# Reading a nanobody interface, substitution by substitution

The binder covers a lysine-rich surface formed by a strand, a helix and nearby loops. This surface belongs to a Roadblock/LAMTOR2 domain-containing protein from Candidatus Lokiarchaeota archaeon, and the binder is a nanobody that reaches it mostly through its CDR3 loop.

Target: MKDVINSTQICNFLDDVEHNFPNFVAAVISDSDGLPIGSKIPKGFQYQENILALEAITREKGFLENSNYIKVKVALNEDKSVRLLLLLNKPKNYLNGFKNLKRIVQRQMLF

Starting nanobody: QVQLVESGGGVVQPGRSLRLSCAASGSNFIILNMGWYRQAPGKQRELVASINGDSGSTNYADSVKGRFTISRDNSKNTMYLQMNSLKPEDTAVYYCYAWALVELDDRVLELDTYWGQGTQVTVSS

The two are predicted to dock like this:
Amino acid sequence: MKDVINSTQICNFLDDVEHNFPNFVAAVISDSDGLPIGSKIPKGFQYQENILALEAITREKGFLENSNYIKVKVALNEDKSVRLLLLLNKPKNYLNGFKNLKRIVQRQMLF
Amino acid sequence: QVQLVESGGGVVQPGRSLRLSCAASGSNFIILNMGWYRQAPGKQRELVASINGDSGSTNYADSVKGRFTISRDNSKNTMYLQMNSLKPEDTAVYYCYAWALVELDDRVLELDTYWGQGTQVTVSS
């Protein structure tokens, strides 16, 4: 594994993600075991960080099945061992945010 | 999901041209970026060219600038690589890739990279 990932760099990455989605609700970065690496979650949010981290790695019936949020699931590295869950309010079709997310993910060297 | 199918590879003499094609197919997807990587025996995979799905802006490796041209037919989700003035050092397996947003469910979106199987280009006397 790489040396310890700088928590400031993770926060900056998540801030960049948030800035590109006016309908942003929350984000969690998870390893392949569902353990949270970093997050940006509102105070008093209905879902805990650990549940969101598990959701990030789930492709089947998830832990937030009854939620009204749009769930965006993104691999952050080539072997897909680090994943981002991005929760958005509707509408789900915010194409400009997704194009910028692609750039942010491609440019980062953290994961 | 998304499938990528390459065509157009082959054996050609130095100085000649080839045109590679990559067609994306599937359901409920939007291509955000497409491009070509290549891998020669004993070397690491390297980016050759890429094209953004929205702006059409392109990027090229220094080793192919002026010789290769990437283009896209938006109506067919098909990308092309025109390879002119081919050299023996261009010999490699060429892989199409796409970064795509896929709707897995009404409320679940996945953003991932998809790869073709590769097509061999051999430039030899």
């Amino acid at each position: 594994m790489k040396d310890v990932i700088n928590s400031t760099q993770i926060c900056n990455f998540l801030d960049d993600v948030e800035h590109n989605f006016p309908n942003f609700v929350a984000a969690v970065i998870s390893d392949s075991d569902g353990l949270p690496i970093g997050s940006k979650i509102p105070k008093g949010f209905q879902y805990q960080e650990n549940i969101l981290a598990l959701e990030a790695i789930t492709r089947e019936k998830g832990f937030l099945e009854n939620s009204n949020y749009i769930k965006v699931k993104v691999a952050l590295n080539e072997d897909k061992s680090v994943r981002l869950l991005l929760l958005l309010n509707k509408p789900k079709n915010y194409l400009n945010g997704f194009k910028n997310l692609k750039r942010i993910v491609q440019r980062q060297m953290l994961f | 999901q998304v499938q990528l199918v390459e065509s157009g590879g082959g054996v050609v003499q130095p100085g000649r041209s080839l045109r590679l094609s990559c067609a994306a197919s599937g359901s409920n997807f939007i291509i955000l970026n497409m491009g070509w990587y290549r891998q020669a025996p004993g070397k690491q995979r390297e980016l050759v060219a890429s094209i953004n799905g929205d702006s059409g802006s392109t990027n090229y490796a220094d080793s192919v600038k002026g010789r290769f041209t990437i283009s896209r037919d938006n109506s067919k989700n098909t990308m092309y690589l025109q390879m002119n003035s081919l050299k023996p050092e261009d010999t490699a397996v060429y892989y199409c890739y796409a970064w795509a947003l896929v709707e897995l469910d009404d409320r679940v979106l996945e953003l991932d990279t998809y790869w073709g199987q590769g097509t061999q280009v051999t430039v030899s006397s």

All structures and outcomes here are computed, so experiments might tell a different story. Numbering is sequential along each chain, not by an antibody scheme. Each round alters the reference, meaning the best design so far.

## Round 1

What follows from p.Leu101Phe + p.Leu104Asp + p.Leu111Pro in CDR3?

Result: Predicted affinity is far lower, and no reliable pose emerges. In the reference, binder Leu101 rests on target Phe98, while Leu111 makes a backbone hydrogen bond with target Lys73. Proline lacks the amide hydrogen for such strand pairing, a plausible cause among the three changes.

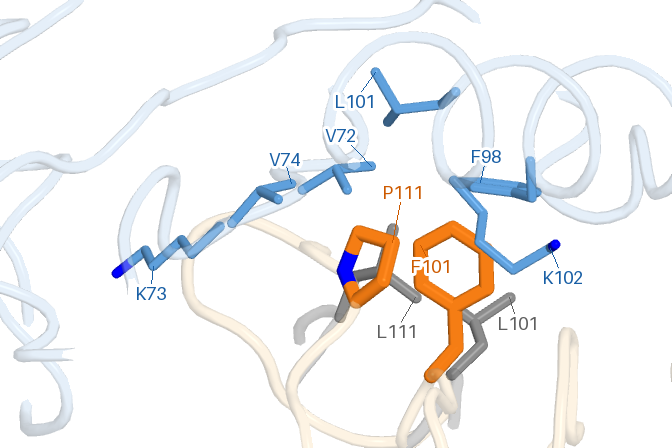
p.Leu111Pro and p.Leu101Phe are laid onto the reference pose near target Lys73, Val74 and Phe98, with old side chains gray, new ones orange and target residues blue. Dashes in these pictures mark polar contacts in a single prediction; the text goes by what most predictions agree on, which may be fewer bonds.

## Round 2

How does p.Leu32Glu + p.Asn52Gly + p.Leu104Phe fare?

Result: It ranks about level, and the reference stays. In CDR1, position 32 leaves target Phe98; in CDR2, position 52 loses its hydrogen bond to target Lys102. Binder Phe104 and its neighbors gain contacts with target Glu60 and Lys61, perhaps offsetting those losses.

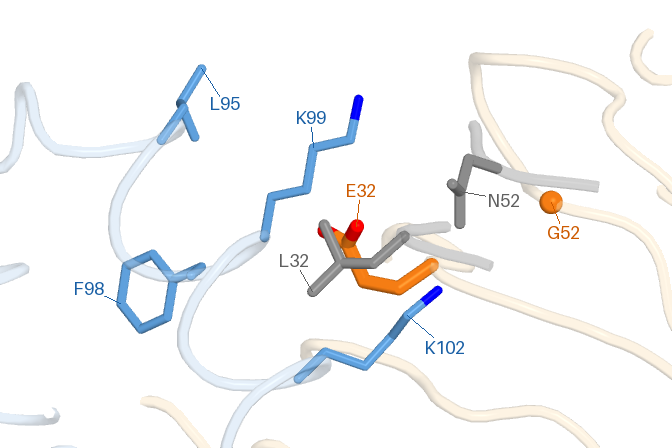
p.Leu32Glu and p.Asn52Gly appear with target Phe98, Lys99 and Lys102.

## Round 3

What does p.Leu101Lys + p.Glu103Leu + p.Leu111Gly do?

Result: Computed binding goes down sharply, with no dependable pose. The substitutions remove the leucines that lie against target Phe98, Val74 and Leu101, plus the glutamate paired with target Lys92. Any of these losses could matter.

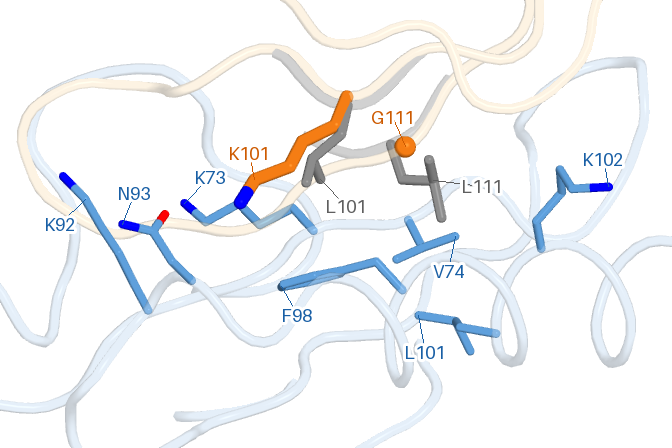
p.Leu111Gly and p.Leu101Lys are superimposed on the reference pose beside target Val74, Phe98 and Leu101.

## Round 4

Where does p.Trp99Phe + p.Asp112Tyr + p.Thr113Asn land?

Result: It comes out behind in the prediction, and its placement is uncertain. Binder Trp99 originally covers target Lys102 and Val105, and Asp112 forms a salt bridge with target Lys80. A smaller ring and a lost charge may both cost something.

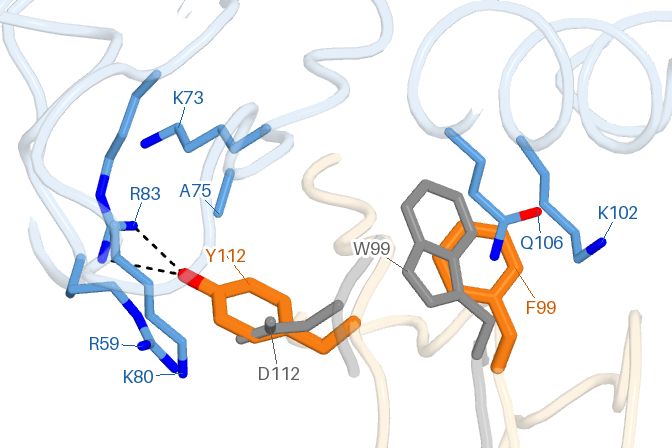
p.Asp112Tyr and p.Trp99Phe are drawn with target Lys80 and Lys102.

## Round 5

What happens with p.Val108Thr alone?

Result: Predicted affinity is higher, and this becomes the reference. Valine in this CDR3 position leans on target Lys73. Threonine, similar in shape, keeps that contact, adds packing on target Lys71 and hydrogen-bonds to it. A hydroxyl seems to suit this polar side of the strand.

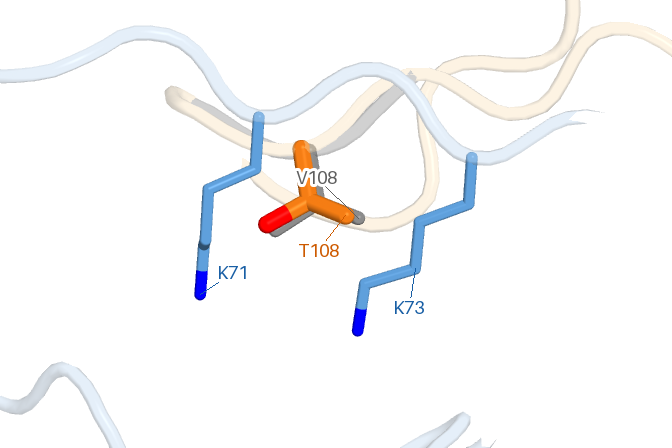
p.Val108Thr is shown with target Lys71 and Lys73.

## Round 6

How does p.Leu32Lys + p.Asn33Asp + p.Leu104Arg compare?

Result: It ranks worse. Binder Asp33 gains a salt bridge with target Lys102, but Asn52 and Asp54 lose their links to target Lys102 and Lys99. Lys32 only grazes the helix, and Arg104 sits near target Arg59, where like charges probably repel.

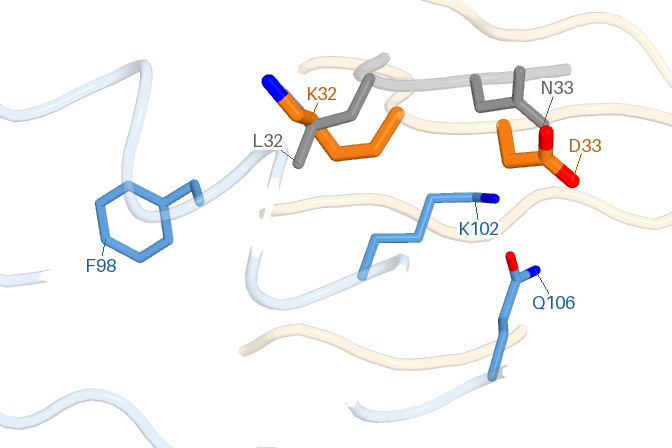
p.Asn33Asp and p.Leu32Lys appear near target Phe98 and Lys102.

## Round 7

What comes of p.Glu103Pro + p.Leu109Gly + p.Asp112Gly?

Result: The variant falls far behind in the prediction. Binder Gly109 preserves the backbone bonds to target Lys71 and Lys73 but has no side chain to cover Val72 and Phe98. Salt bridges to target Lys92 and Lys80 also vanish, suggesting that strand pairing needs side-chain support.

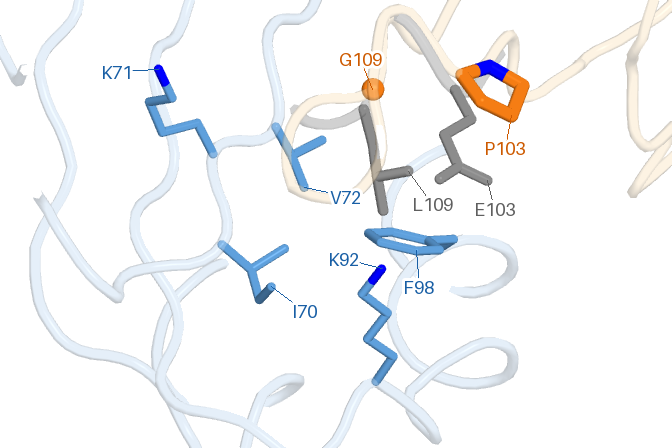
p.Leu109Gly and p.Glu103Pro are shown with target Val72, Lys92 and Phe98.

## Round 8

What is the effect of p.Leu32Lys + p.Leu104Val + p.Leu111Thr?

Result: It ranks far worse and cannot be placed with confidence. Threonine is shorter and more polar than binder Leu111, which fits against target Val74 and Leu101. Lys32 also replaces a leucine resting on target Lys102, so the cause remains open.

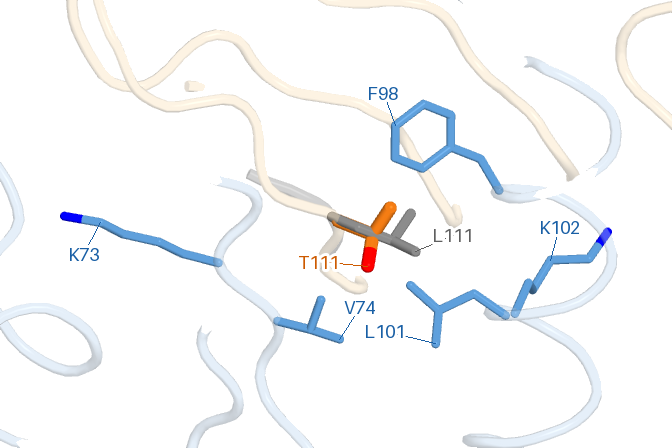
p.Leu111Thr is overlaid on the reference pose near target Val74 and Leu101.

## Round 9

What does p.Asp54Ser do by itself?

Result: Computed binding goes down. The CDR2 aspartate forms a salt bridge with target Lys99, which serine hardly reaches, and binder Asn52 loses its hydrogen bond to target Lys102. The negative charge likely helps hold this loop against the helix.

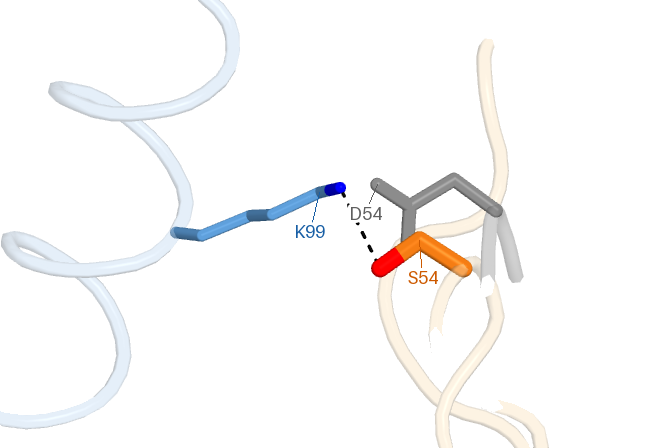
p.Asp54Ser is drawn beside target Lys99.

## Round 10

How does p.Asn33Glu + p.Asp54Trp + p.Thr108Val turn out?

Result: Predicted affinity is lower. Binder Glu33 pairs with target Lys102, but Trp54 trades the Lys99 salt bridge for contact with target Leu95, and Val108 gives up the hydrogen bond to target Lys71. Both losses echo the single substitutions of rounds 5 and 9.

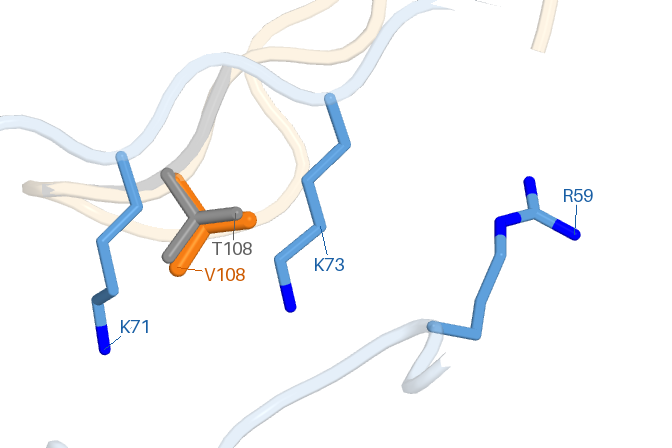
p.Thr108Val appears with target Arg59, Lys71 and Lys73.

## Round 11

What follows from p.Asn52Asp + p.Asp105Arg + p.Leu109Tyr?

Result: The variant comes out ahead in the prediction, and all three substitutions carry forward. Binder Asp52 switches from target Lys102 to a salt bridge with Lys99. Position 105 had no stable contact; arginine now bonds to the backbone of target Arg59 and Glu60 and pairs with Glu65, despite nearby Lys73. Tyr109 keeps the strand pairing but moves its packing from target Val72 and Phe98 to Ile70. The credit cannot be divided.

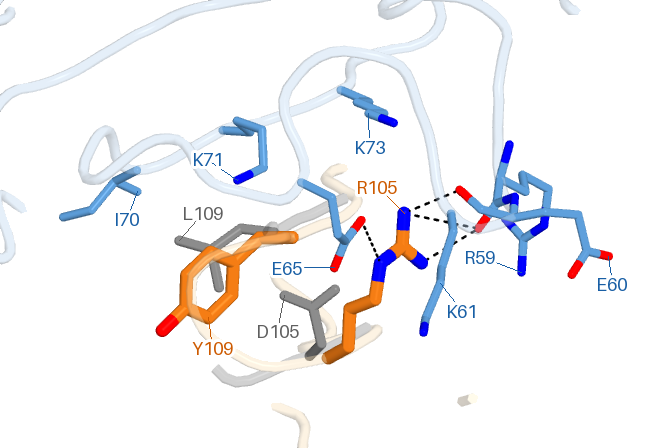
p.Leu109Tyr and p.Asp105Arg are shown with target Arg59, Glu60, Glu65 and Ile70.

## Round 12

Where does p.Asn33Ile + p.Arg107Leu + p.Asp112Ser land?

Result: It ranks better and becomes the reference. Binder Leu107 gives up arginine's hydrogen bond to target Ser67 but nestles against Asn68, Ile70 and Lys90, plausibly relieving repulsion from that lysine. Ile33 still rests on target Lys102, Ser112 replaces the Lys80 salt bridge with a hydrogen bond, and Leu111 extends the backbone pairing to target Ala75. No substitution is tested alone here.

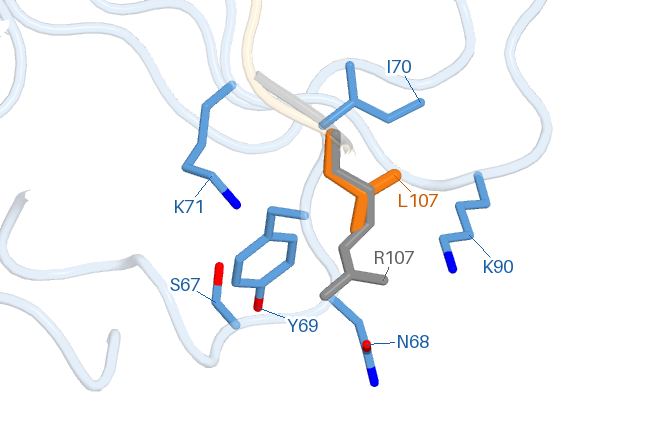
p.Arg107Leu appears among target Ser67, Asn68, Ile70 and Lys90.

## Round 13

What does p.Arg105Lys + p.Leu107Thr + p.Tyr109Lys do?

Result: Computed binding goes down. Binder Lys105 keeps the charge yet loses hold of the target loop, hinting that arginine's broad hydrogen-bonding tip matters. Thr107 bonds to the backbone of target Tyr69 but sheds leucine's packing, while Lys109 lies along target Ile70 and Phe98.

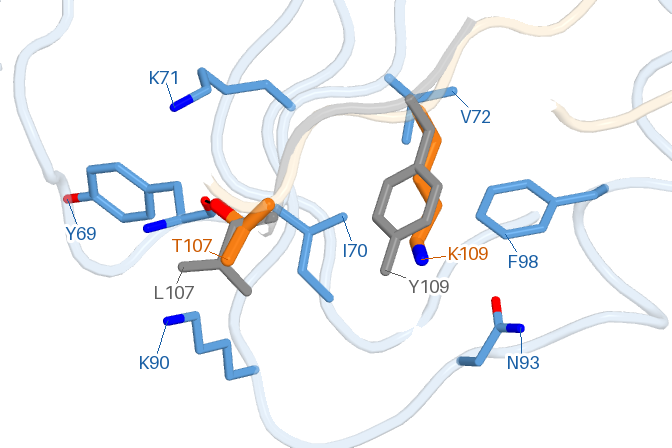
p.Tyr109Lys and p.Leu107Thr are drawn with target Tyr69, Ile70 and Phe98.

## Round 14

How does p.Asp52Asn + p.Leu107Ser + p.Tyr109Leu compare?

Result: This one ranks worse. Binder Leu109 regains target Val72 and Phe98, but Asn52 drops the salt bridge to target Lys99, and Ser107 keeps only its backbone bonding. Arg105, though unchanged, loses its bonds to target Arg59 and Glu60. Together these losses seem to outweigh the restored packing.

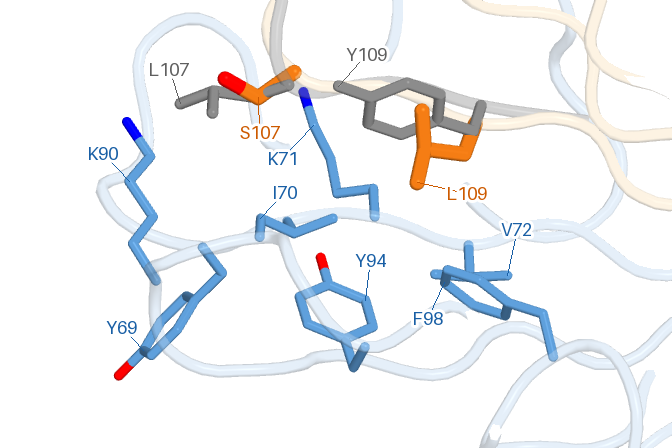
p.Tyr109Leu and p.Leu107Ser appear with target Ile70, Val72, Lys90 and Phe98.

## Round 15

What comes of p.Trp99Tyr + p.Arg105Trp + p.Leu111Phe?

Result: Predicted affinity is much lower. Binder Tyr99 lacks tryptophan's hydrogen bond to the backbone of target Phe98, and Trp105 lies on the target loop without arginine's polar links. Phe111 reaches target Leu101 and Lys102 but loses Val72 and the pairing with Ala75, perhaps because the ring is too bulky.

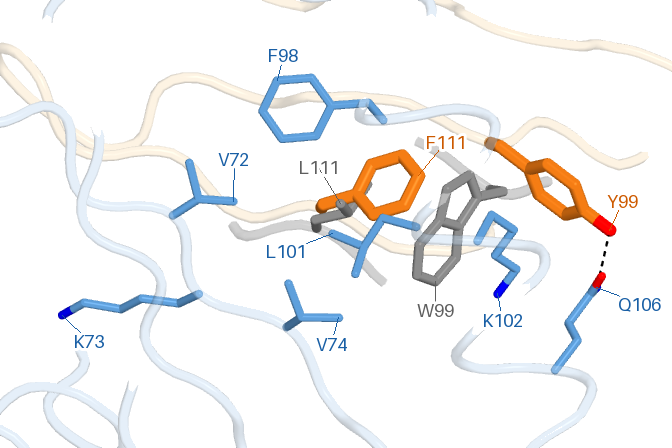
p.Leu111Phe and p.Trp99Tyr are shown with target Val74, Phe98, Leu101 and Lys102.

## Round 16

What happens with p.Leu111Thr alone?

Result: It comes out far behind in the prediction. Binder Thr111 retains backbone bonding to target Lys73 but loses Val72, Val74, Phe98 and the pairing with Ala75. Ser112 also lets go of target Lys80. Leucine appears to fill a hydrophobic site between strand and helix, consistent with the poor rankings of the proline, glycine and phenylalanine variants.

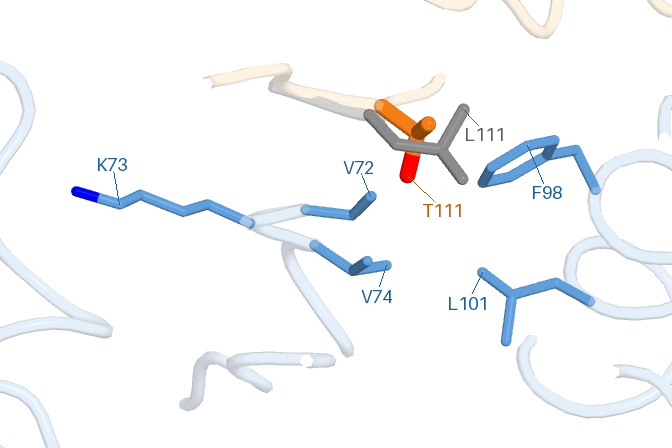
p.Leu111Thr is drawn with target Val72, Lys73, Val74 and Phe98.

## What this target wants

The best design comes from round 12 and carries p.Asn33Ile + p.Asn52Asp + p.Asp105Arg + p.Arg107Leu + p.Val108Thr + p.Leu109Tyr + p.Asp112Ser. It ranks far better than the start, with a confidently predicted interface.

Final nanobody: QVQLVESGGGVVQPGRSLRLSCAASGSNFIILIMGWYRQAPGKQRELVASIDGDSGSTNYADSVKGRFTISRDNSKNTMYLQMNSLKPEDTAVYYCYAWALVELRDLTYELSTYWGQGTQVTVSS

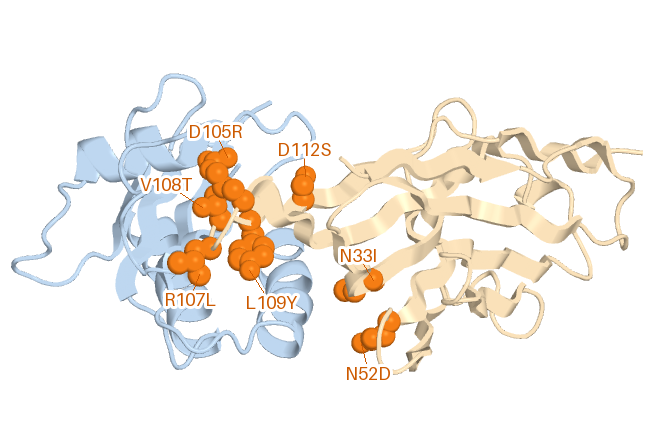
The final complex shows the target in pale blue, the binder in pale orange and side chains that differ from the start as orange spheres.

The predictions favor a CDR3 whose backbone pairs with target Lys71, Lys73 and Ala75, anchored by leucine at binder position 111. Single substitutions also support threonine at 108 and an aspartate at 54 facing target Lys99.

Evidence from combined substitutions is less direct. On the binder, it favors another aspartate at 52, tryptophan at 99 against the helix, arginine at 105 reaching target Glu65, leucine at 107 and tyrosine at 109 over target Ile70, and a polar partner for target Lys80 at 112.

The predictions argue against shrinking or enlarging binder Leu111, stripping side chains from the paired strand, and placing positive charge beside target Arg59 or Lys90 without compensating contacts. A new salt bridge is no guarantee either: both variants with an acid at binder position 33 gain one and still rank worse.